# Shaping a minibinder to a Streptomyces ANTAR domain protein

How can a small helical protein grip a surface that mixes nonpolar side chains with polar groups and charges? Covering the nonpolar parts is generally favorable, but any polar group that loses its water needs a new partner. That is the problem posed by this site on an ANTAR domain-containing protein from Streptomyces.

The target sequence, which may be one domain of the protein, is: MIGREEQAPHEQLTALQEEVEHLRRALVSHAVIDQAIGVVVTVGRLRPEQGWAALKHMSQHTNIKLREVARCLVEWPARGRLPEVIRRALPAAVEHARTGAGADGREDEREVRCGRPG

The starting design, an 88-residue minibinder, is: GLVEEAKKLVEEIKRKKAEGASEEEYKELLGRALEPMAQFAAKLPKLSREEKEEAIKIHEEVLKSFELNPLQRELFKNGIEMLKESLQ

Folding the sequences together gives this model.
Amino acid sequence: MIGREEQAPHEQLTALQEEVEHLRRALVSHAVIDQAIGVVVTVGRLRPEQGWAALKHMSQHTNIKLREVARCLVEWPARGRLPEVIRRALPAAVEHARTGAGADGREDEREVRCGRPG
Amino acid sequence: GLVEEAKKLVEEIKRKKAEGASEEEYKELLGRALEPMAQFAAKLPKLSREEKEEAIKIHEEVLKSFELNPLQRELFKNGIEMLKESLQ
């Protein structure tokens, strides 16, 4: 129920500016996910919706949070390395996304995690 | 926007290279050029024709101007192909 009533023009501008900043922060938070999708779709020559599916598959298959998988993928081309657990999951995730159905087995969460001791 | 951010980053990398920036600083900036490349690929259906054309030019400029590792080169080349296919 708490809503703002019509306000003076300068207060309305301030409120819009705060909304823009809030939306901007939300977009920055999602940028890592989008960038990871971009890396995956480019490596696998996938459509963007398929890249999302691959990213989710990796997160579920590795039990690593989606944002962390995404961060690793975004940093991968620059650093030249990818955590082994994610690197191993990537090809299967791309193939899963390419088929569009996940027919290769619908596996629940795995026990493997990012940061596993070497 | 995304095109403008990408252009600014590429120009900064070129400037740092011309200034003789340390190899480490140059490589870090070059790695960051992948951020807009990834964003172009992820947002491909939402890009306007003009944005796609500019993105291609940016990818080509990176490939031409900078020393990329094999994965980076593959990503930029694949990105160009995907953008061109989207324009057809």

All structures and outcomes here are computed predictions about the interface, with no experiment behind them. Each variant is made from, and compared with, the best design so far, called the working design.

## 1. What happens when L75Y is paired with E85Q?

On the binder's fourth helix, Leu75 rests against target Thr42, Val43 and Pro77, while Glu85 forms a salt bridge with target Arg45. The variant is a poorer predicted binder and is set aside. It cannot be placed reliably on the target. Tyrosine may crowd the leucine's space, and glutamine gives up a negative charge, but the two effects cannot be separated.

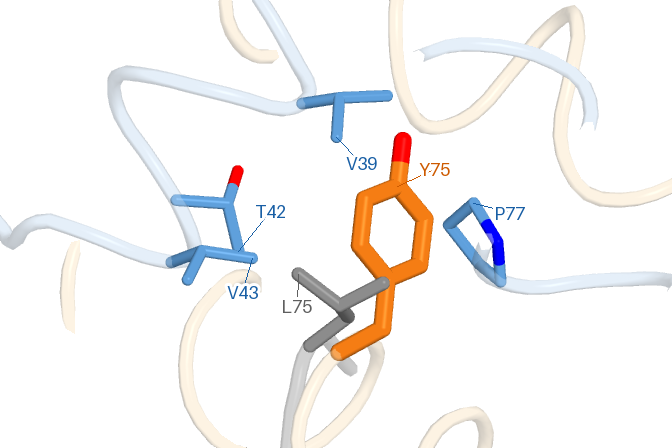
L75Y, with the old side chain in gray, the new one in orange, and target Val39, Thr42, Val43 and Pro77 in blue. The close-ups each come from a single predicted structure, whose polar contacts are dashed; some don't hold up in repeat predictions, and the text doesn't count them.

## 2. What does L71V do?

Binder Leu71, early in the fourth helix, lies against target Trp76 and Pro77. The mutation is expected to reduce affinity, so leucine stays. No dependable bound structure emerges. Valine is shorter and less suited to helices, so it may fail to reach these rings or may unsettle the local backbone.

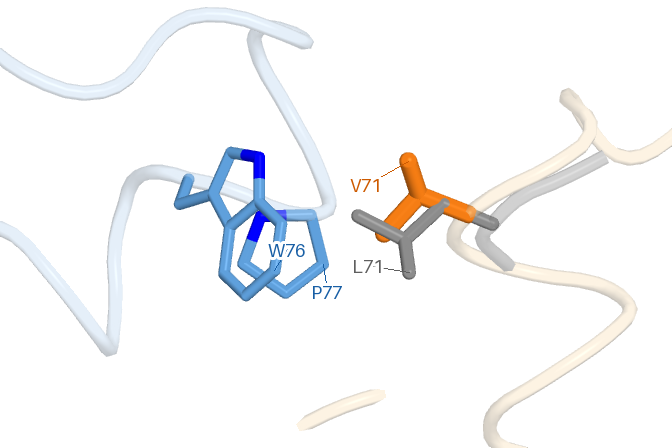
L71V beside target Trp76 and Pro77.

## 3. How does L71Y compare?

The same binder leucine, touching target Trp76 and Pro77, now becomes an aromatic residue. This is predicted to destabilize the complex greatly and is not kept. The new contacts are uncertain, but the rigid ring may fit badly, or its hydroxyl may be buried without a partner.

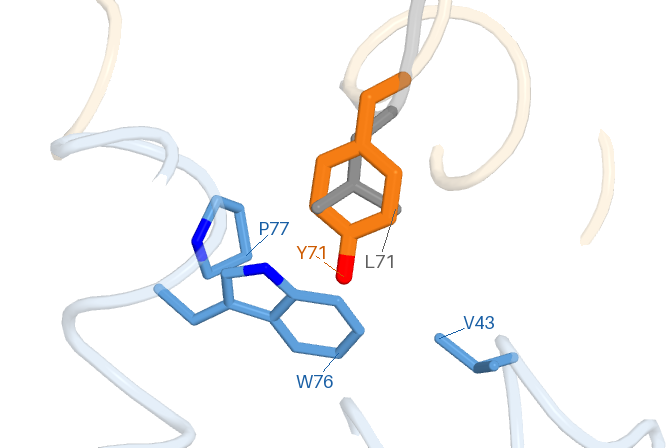
L71Y laid onto the earlier design's pose, with target Val43, Trp76 and Pro77.

## 4. What follows from N78Y and E81Q?

In the fourth helix, binder Asn78 hydrogen-bonds to the backbone of target Thr42 and touches both Thr42 and Arg45. Binder Glu81 makes a salt bridge with that arginine. A much poorer predicted binder results, and both mutations are dropped. Its position on the target is unresolved. Tyrosine probably cannot reproduce the short amide's hydrogen bond, and glutamine cannot pair charges, so either could be responsible.

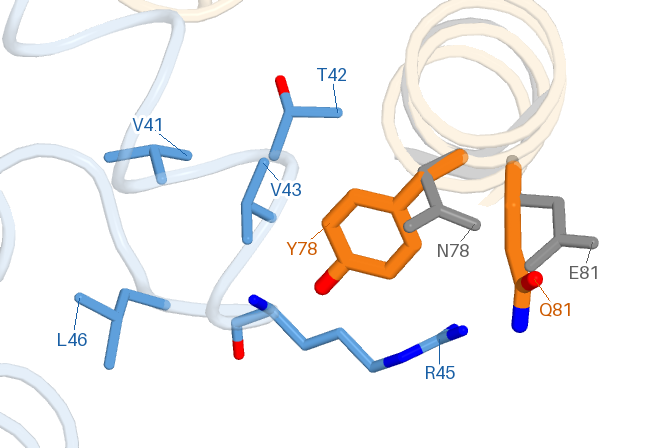
N78Y and E81Q with target Val41, Thr42, Val43, Arg45 and Leu46.

## 5. How do E35K and M37Q affect the interface?

On the binder's second helix, Glu35 lies against target Gln35, and Met37 only grazes target Thr42. The pair is expected to enhance affinity greatly, and this variant becomes the working design.

The new contacts are faint: Lys35 brushes target Gln35 and Val74, and Gln37 brushes Thr42. Elsewhere, binder Leu34 gains contact with target Ala78, while binder Met82 loses contact with target Arg45. The helix may sit more favorably, but these small shifts do not explain so large a gain.

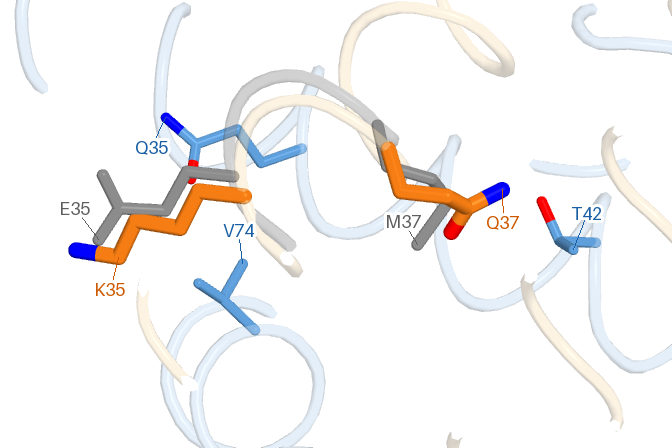
E35K and M37Q near target Gln35, Thr42 and Val74.

## 6. What comes of combining A41Q with L71F?

Binder Ala41, in the second helix, sits against target Gly38, and binder Leu71 meets target Trp76 and Pro77. Together the mutations are predicted to destabilize the complex, and neither is carried forward.

Gln41 still touches Gly38, Phe71 adds target Val43 to the leucine's partners, and binder Met82 regains target Arg45. Extra contact need not mean better fit, and either larger side chain could introduce strain.

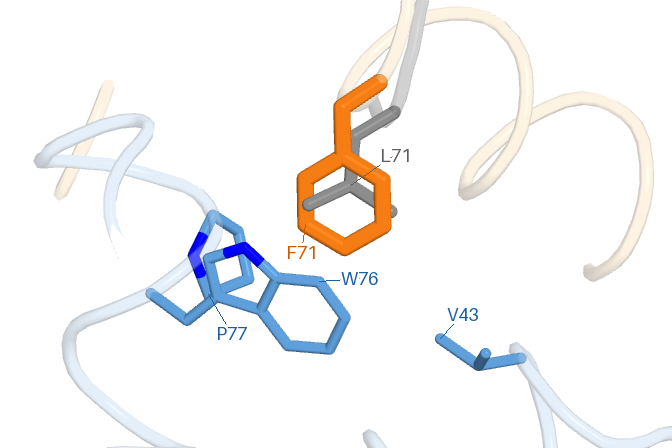
L71F with target Val43, Trp76 and Pro77.

## 7. What if L75Y comes with M82T?

Along the binder's fourth helix, Leu75 now contacts target Thr42 and Pro77, and Met82 covers target Val41 and Thr42. Affinity is expected to fall sharply, so the working design stands. The variant has no trustworthy bound arrangement. Both variants carrying Tyr75 lose ground, which casts suspicion on the ring, although the short threonine may also leave nonpolar surface uncovered.

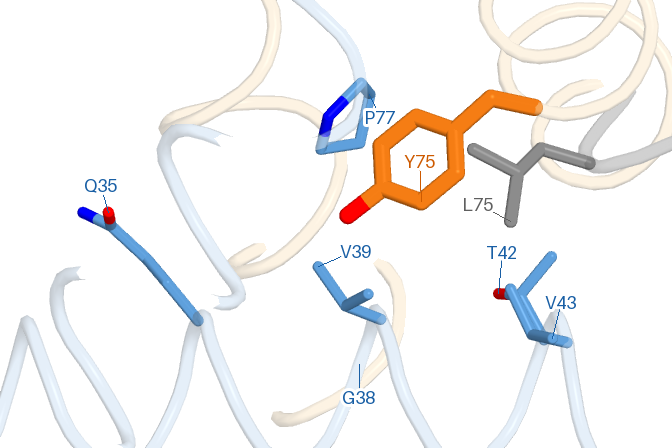
L75Y among target Gln35, Gly38, Val39, Thr42, Val43 and Pro77.

## 8. What is the effect of A55L and S65N?

Ala55 and Ser65 belong to the binder's third helix, and neither keeps steady contact with the target. The variant is a far poorer predicted binder and is discarded. The new residues also make no lasting contact, yet binder Ala38 loses its contact with target Gly38. A change in the binder's own packing may be displacing the second helix.

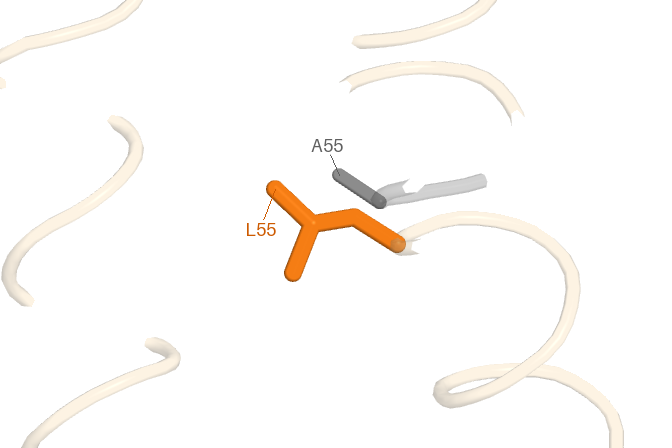
A55L, with no target residue close enough to be drawn.

## 9. How does the design respond to Y26F?

This mutation removes the hydroxyl from binder Tyr26, a second-helix residue with no persistent target contact. Predicted affinity is about the same, and tyrosine is retained. Phe26 likewise stays off the target. The salt bridge from binder Glu85 to target Arg45 shows up again in this model, without an overall benefit.

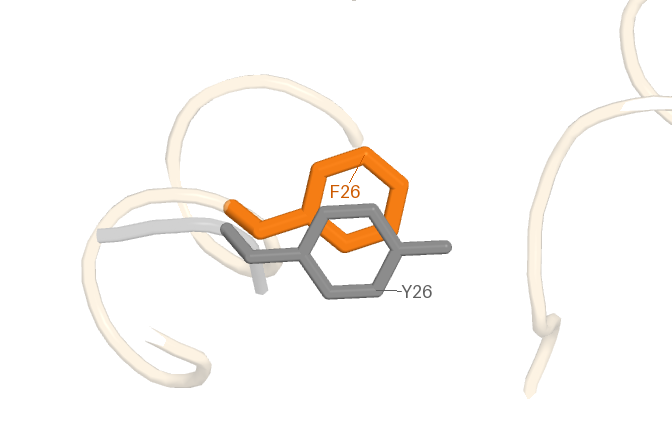
Y26F, with no target residue near enough to show.

## 10. What does A41L do on its own?

Binder Ala41 faces target Gly38, whose lack of a side chain lets a helix approach closely. Leucine here is expected to reduce affinity and is not adopted. It contacts target Thr42 instead of Gly38, while binder Ala42 picks up target Asp34 and Ile37. This suggests that bulk disturbs the close fit, consistent with the variant containing A41Q.

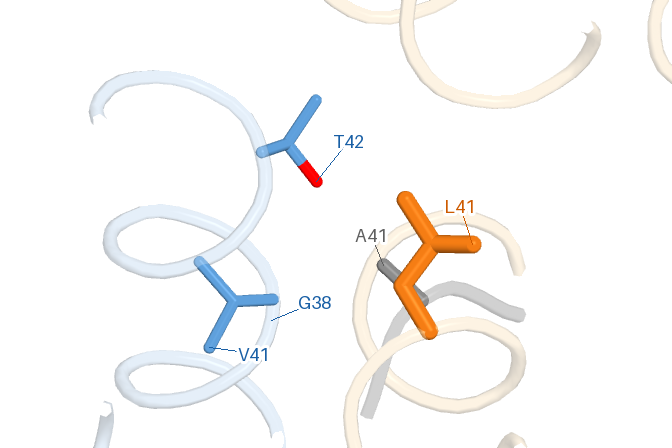
A41L beside target Gly38, Val41 and Thr42.

## 11. How do N69W and E74M fare?

Binder Asn69, in the loop before the fourth helix, only skims target Pro77 in the working design. Glu74, within that helix, has no steady target partner. The mutations are predicted to stabilize the complex, and both join the working design.

Trp69 lies against Arg79 and Gly80 of the target, Met74 reaches target Val43, and binder Met82 again touches target Arg45. The larger nonpolar surfaces plausibly extend the interface at its edge, though neither mutation can be credited alone.

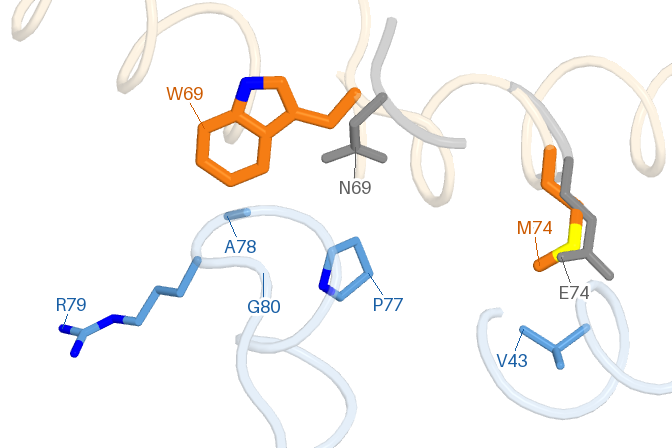
N69W and E74M with target Val43, Pro77, Ala78, Arg79 and Gly80.

## 12. What happens with Q72E and N78Y together?

Both fourth-helix amides hydrogen-bond to the target backbone, Gln72 at Pro77 and Asn78 at Thr42. Asn78 also leans on target Thr42 and Arg45. This variant is expected to reduce affinity severely and is rejected.

Its contacts cannot be read with confidence. Charged glutamate cannot donate a hydrogen bond to a backbone carbonyl, and tyrosine is much longer than asparagine, so both bonds may be lost.

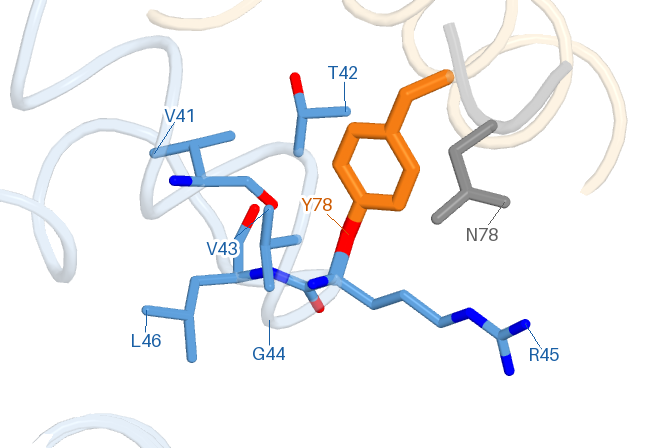
N78Y beside the target stretch from Val41 to Leu46.

## 13. What does Y26F do in the current working design?

With Trp69 and Met74 in place, binder Tyr26 still makes no regular contact with the target. The predicted stability of the complex is essentially unchanged, and the mutation is left out. No contacts are gained or lost, suggesting again that this hydroxyl matters little to the interface.

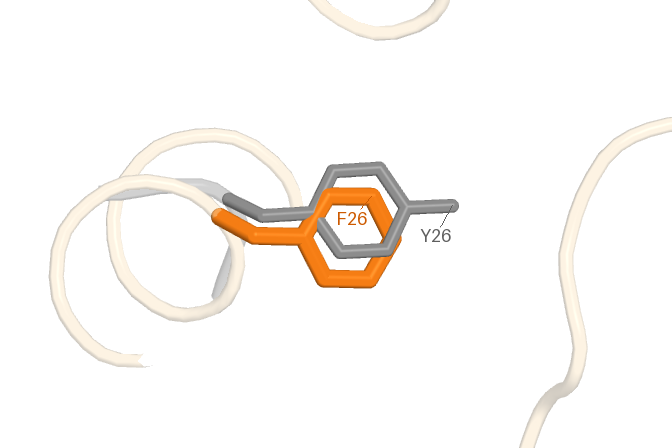
Y26F, without any target residue in drawing range.

## 14. What follows from L75G?

Binder Leu75 sits against target Thr42 and Pro77, and glycine removes its side chain entirely. The complex is predicted to be strongly destabilized, so leucine remains. No clear binding position is found. Glycine probably leaves a cavity and loosens the helix. Together with the tyrosine variants, this points to a preference for a side chain of leucine's size and shape.

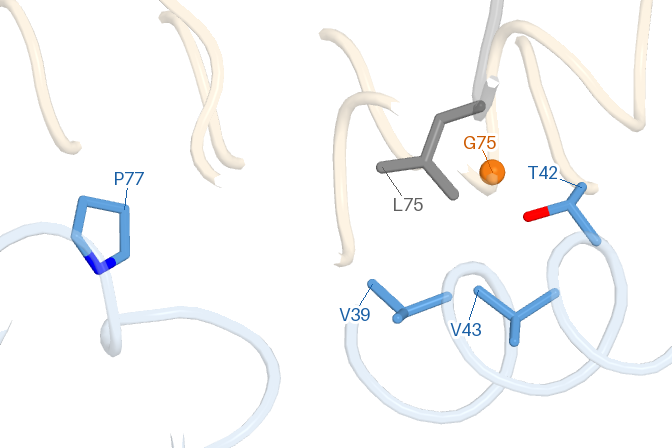
L75G with target Val39, Thr42, Val43 and Pro77.

## 15. How does G79H affect the complex?

Gly79, in the binder's fourth helix, makes only glancing contact with target Thr42. The histidine variant is a much poorer predicted binder and goes no further. Its placement is uncertain, but a ring here may collide with the target. A faint glycine contact can mark a spot with no room for a larger residue.

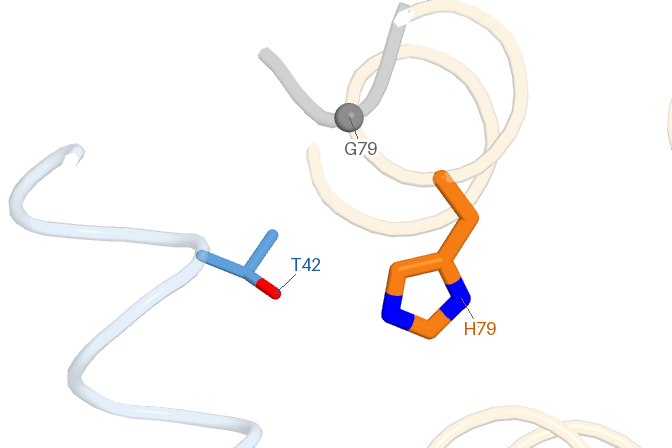
G79H next to target Thr42.

## 16. What comes of Q72W?

This mutation replaces the binder glutamine that hydrogen-bonds to the backbone of target Pro77. It is expected to reduce affinity greatly, and Gln72 is kept. The model settles on no reliable complex. Tryptophan has a hydrogen-bond donor, but its bulky ring probably cannot put it in the same place. As with Q72E, loss of that bond is a plausible cause.

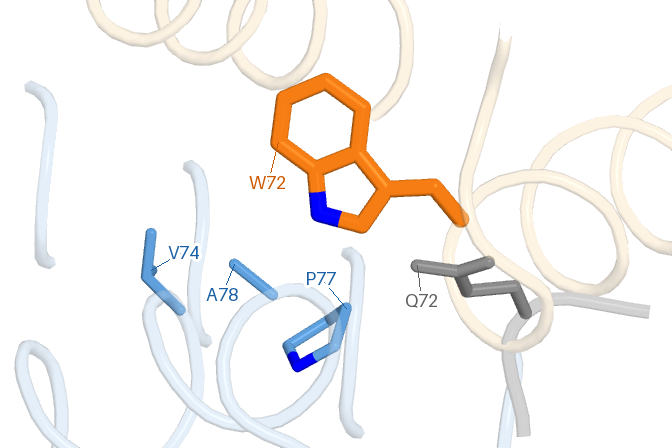
Q72W near target Val74, Pro77 and Ala78.

## 17. What is the effect of P36I?

Pro36 lies within the binder's second helix and has no sustained target contact. The variant is a better predicted binder and becomes the working design. Ile36 makes no steady contact either, but neighboring Lys35 now settles against target Val74. Proline lacks the backbone NH used in helical hydrogen bonds, so replacing it may regularize the helix and position its neighbors better.

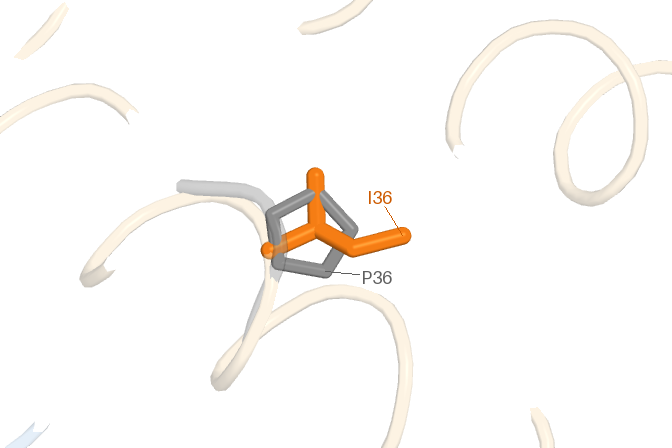
P36I, with no target residue close enough to appear.

## 18. What do K35Y and E85R do together?

Binder Lys35 touches target Gln35 and Val74, while binder Glu85 forms a salt bridge with target Arg45. The pair is predicted to destabilize the complex and is not kept.

Tyr35 holds only Gln35, and Arg85 brings a positive charge close to Arg45. Binder Asn78 and Met82 lose contact with that arginine, and binder Trp69 loses target Arg79. Charge repulsion is a likely contributor, though the tyrosine may share the blame.

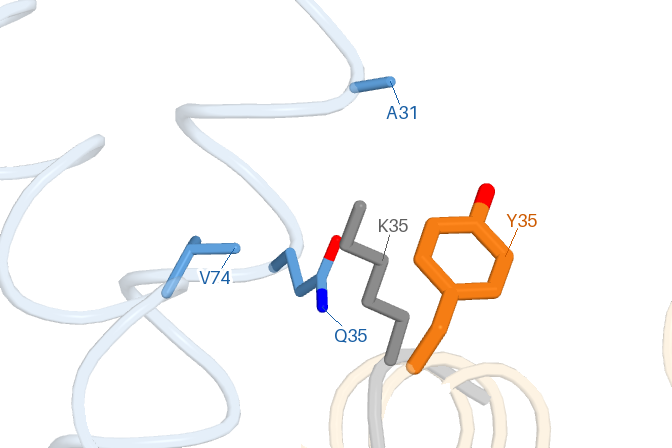
K35Y with target Ala31, Gln35 and Val74.

## Which design comes out on top?

The best overall is variant 17, which carries E35K, P36I, M37Q, N69W and E74M. It is a far better predicted binder than the start, and its interface is modelled with confidence. In that model, binder Gln37 also hydrogen-bonds to target Thr42.

Its sequence is: GLVEEAKKLVEEIKRKKAEGASEEEYKELLGRALKIQAQFAAKLPKLSREEKEEAIKIHEEVLKSFELWPLQRMLFKNGIEMLKESLQ

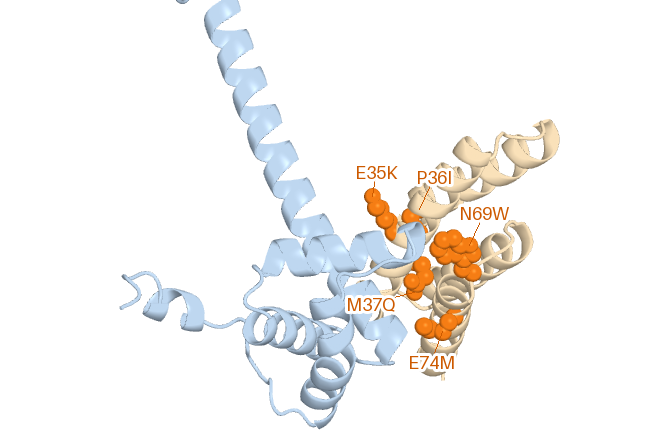
The whole final complex, with the target in pale blue, the binder in pale orange, and side chains that differ from the start as orange spheres.

## What does this target want from a binder?

The predictions favor a fourth helix with medium-sized nonpolar side chains: Leu71 against target Trp76 and Pro77, Leu75 against Thr42 and Pro77, and Met82 against Val41, Thr42 and Arg45. Among these, the binder amides Gln72 and Asn78 bond to the target backbone, while acidic Glu81 and Glu85 pair with target Arg45. The evidence for positions 78, 81, 82 and 85 comes only from paired mutations.

On the second helix, the predictions favor small Ala41 opposite target Gly38, Lys35 together with Gln37, and isoleucine over proline at 36. At the edge, binder Trp69 and Met74 are favored as a pair.

The binder changes to avoid are bulk at 41 or 79, smaller or aromatic replacements for the leucines at 71 and 75, loss of the backbone-binding amides, and positive charge near target Arg45. Mutations away from the interface also deserve care, since they may shift the helices that form it.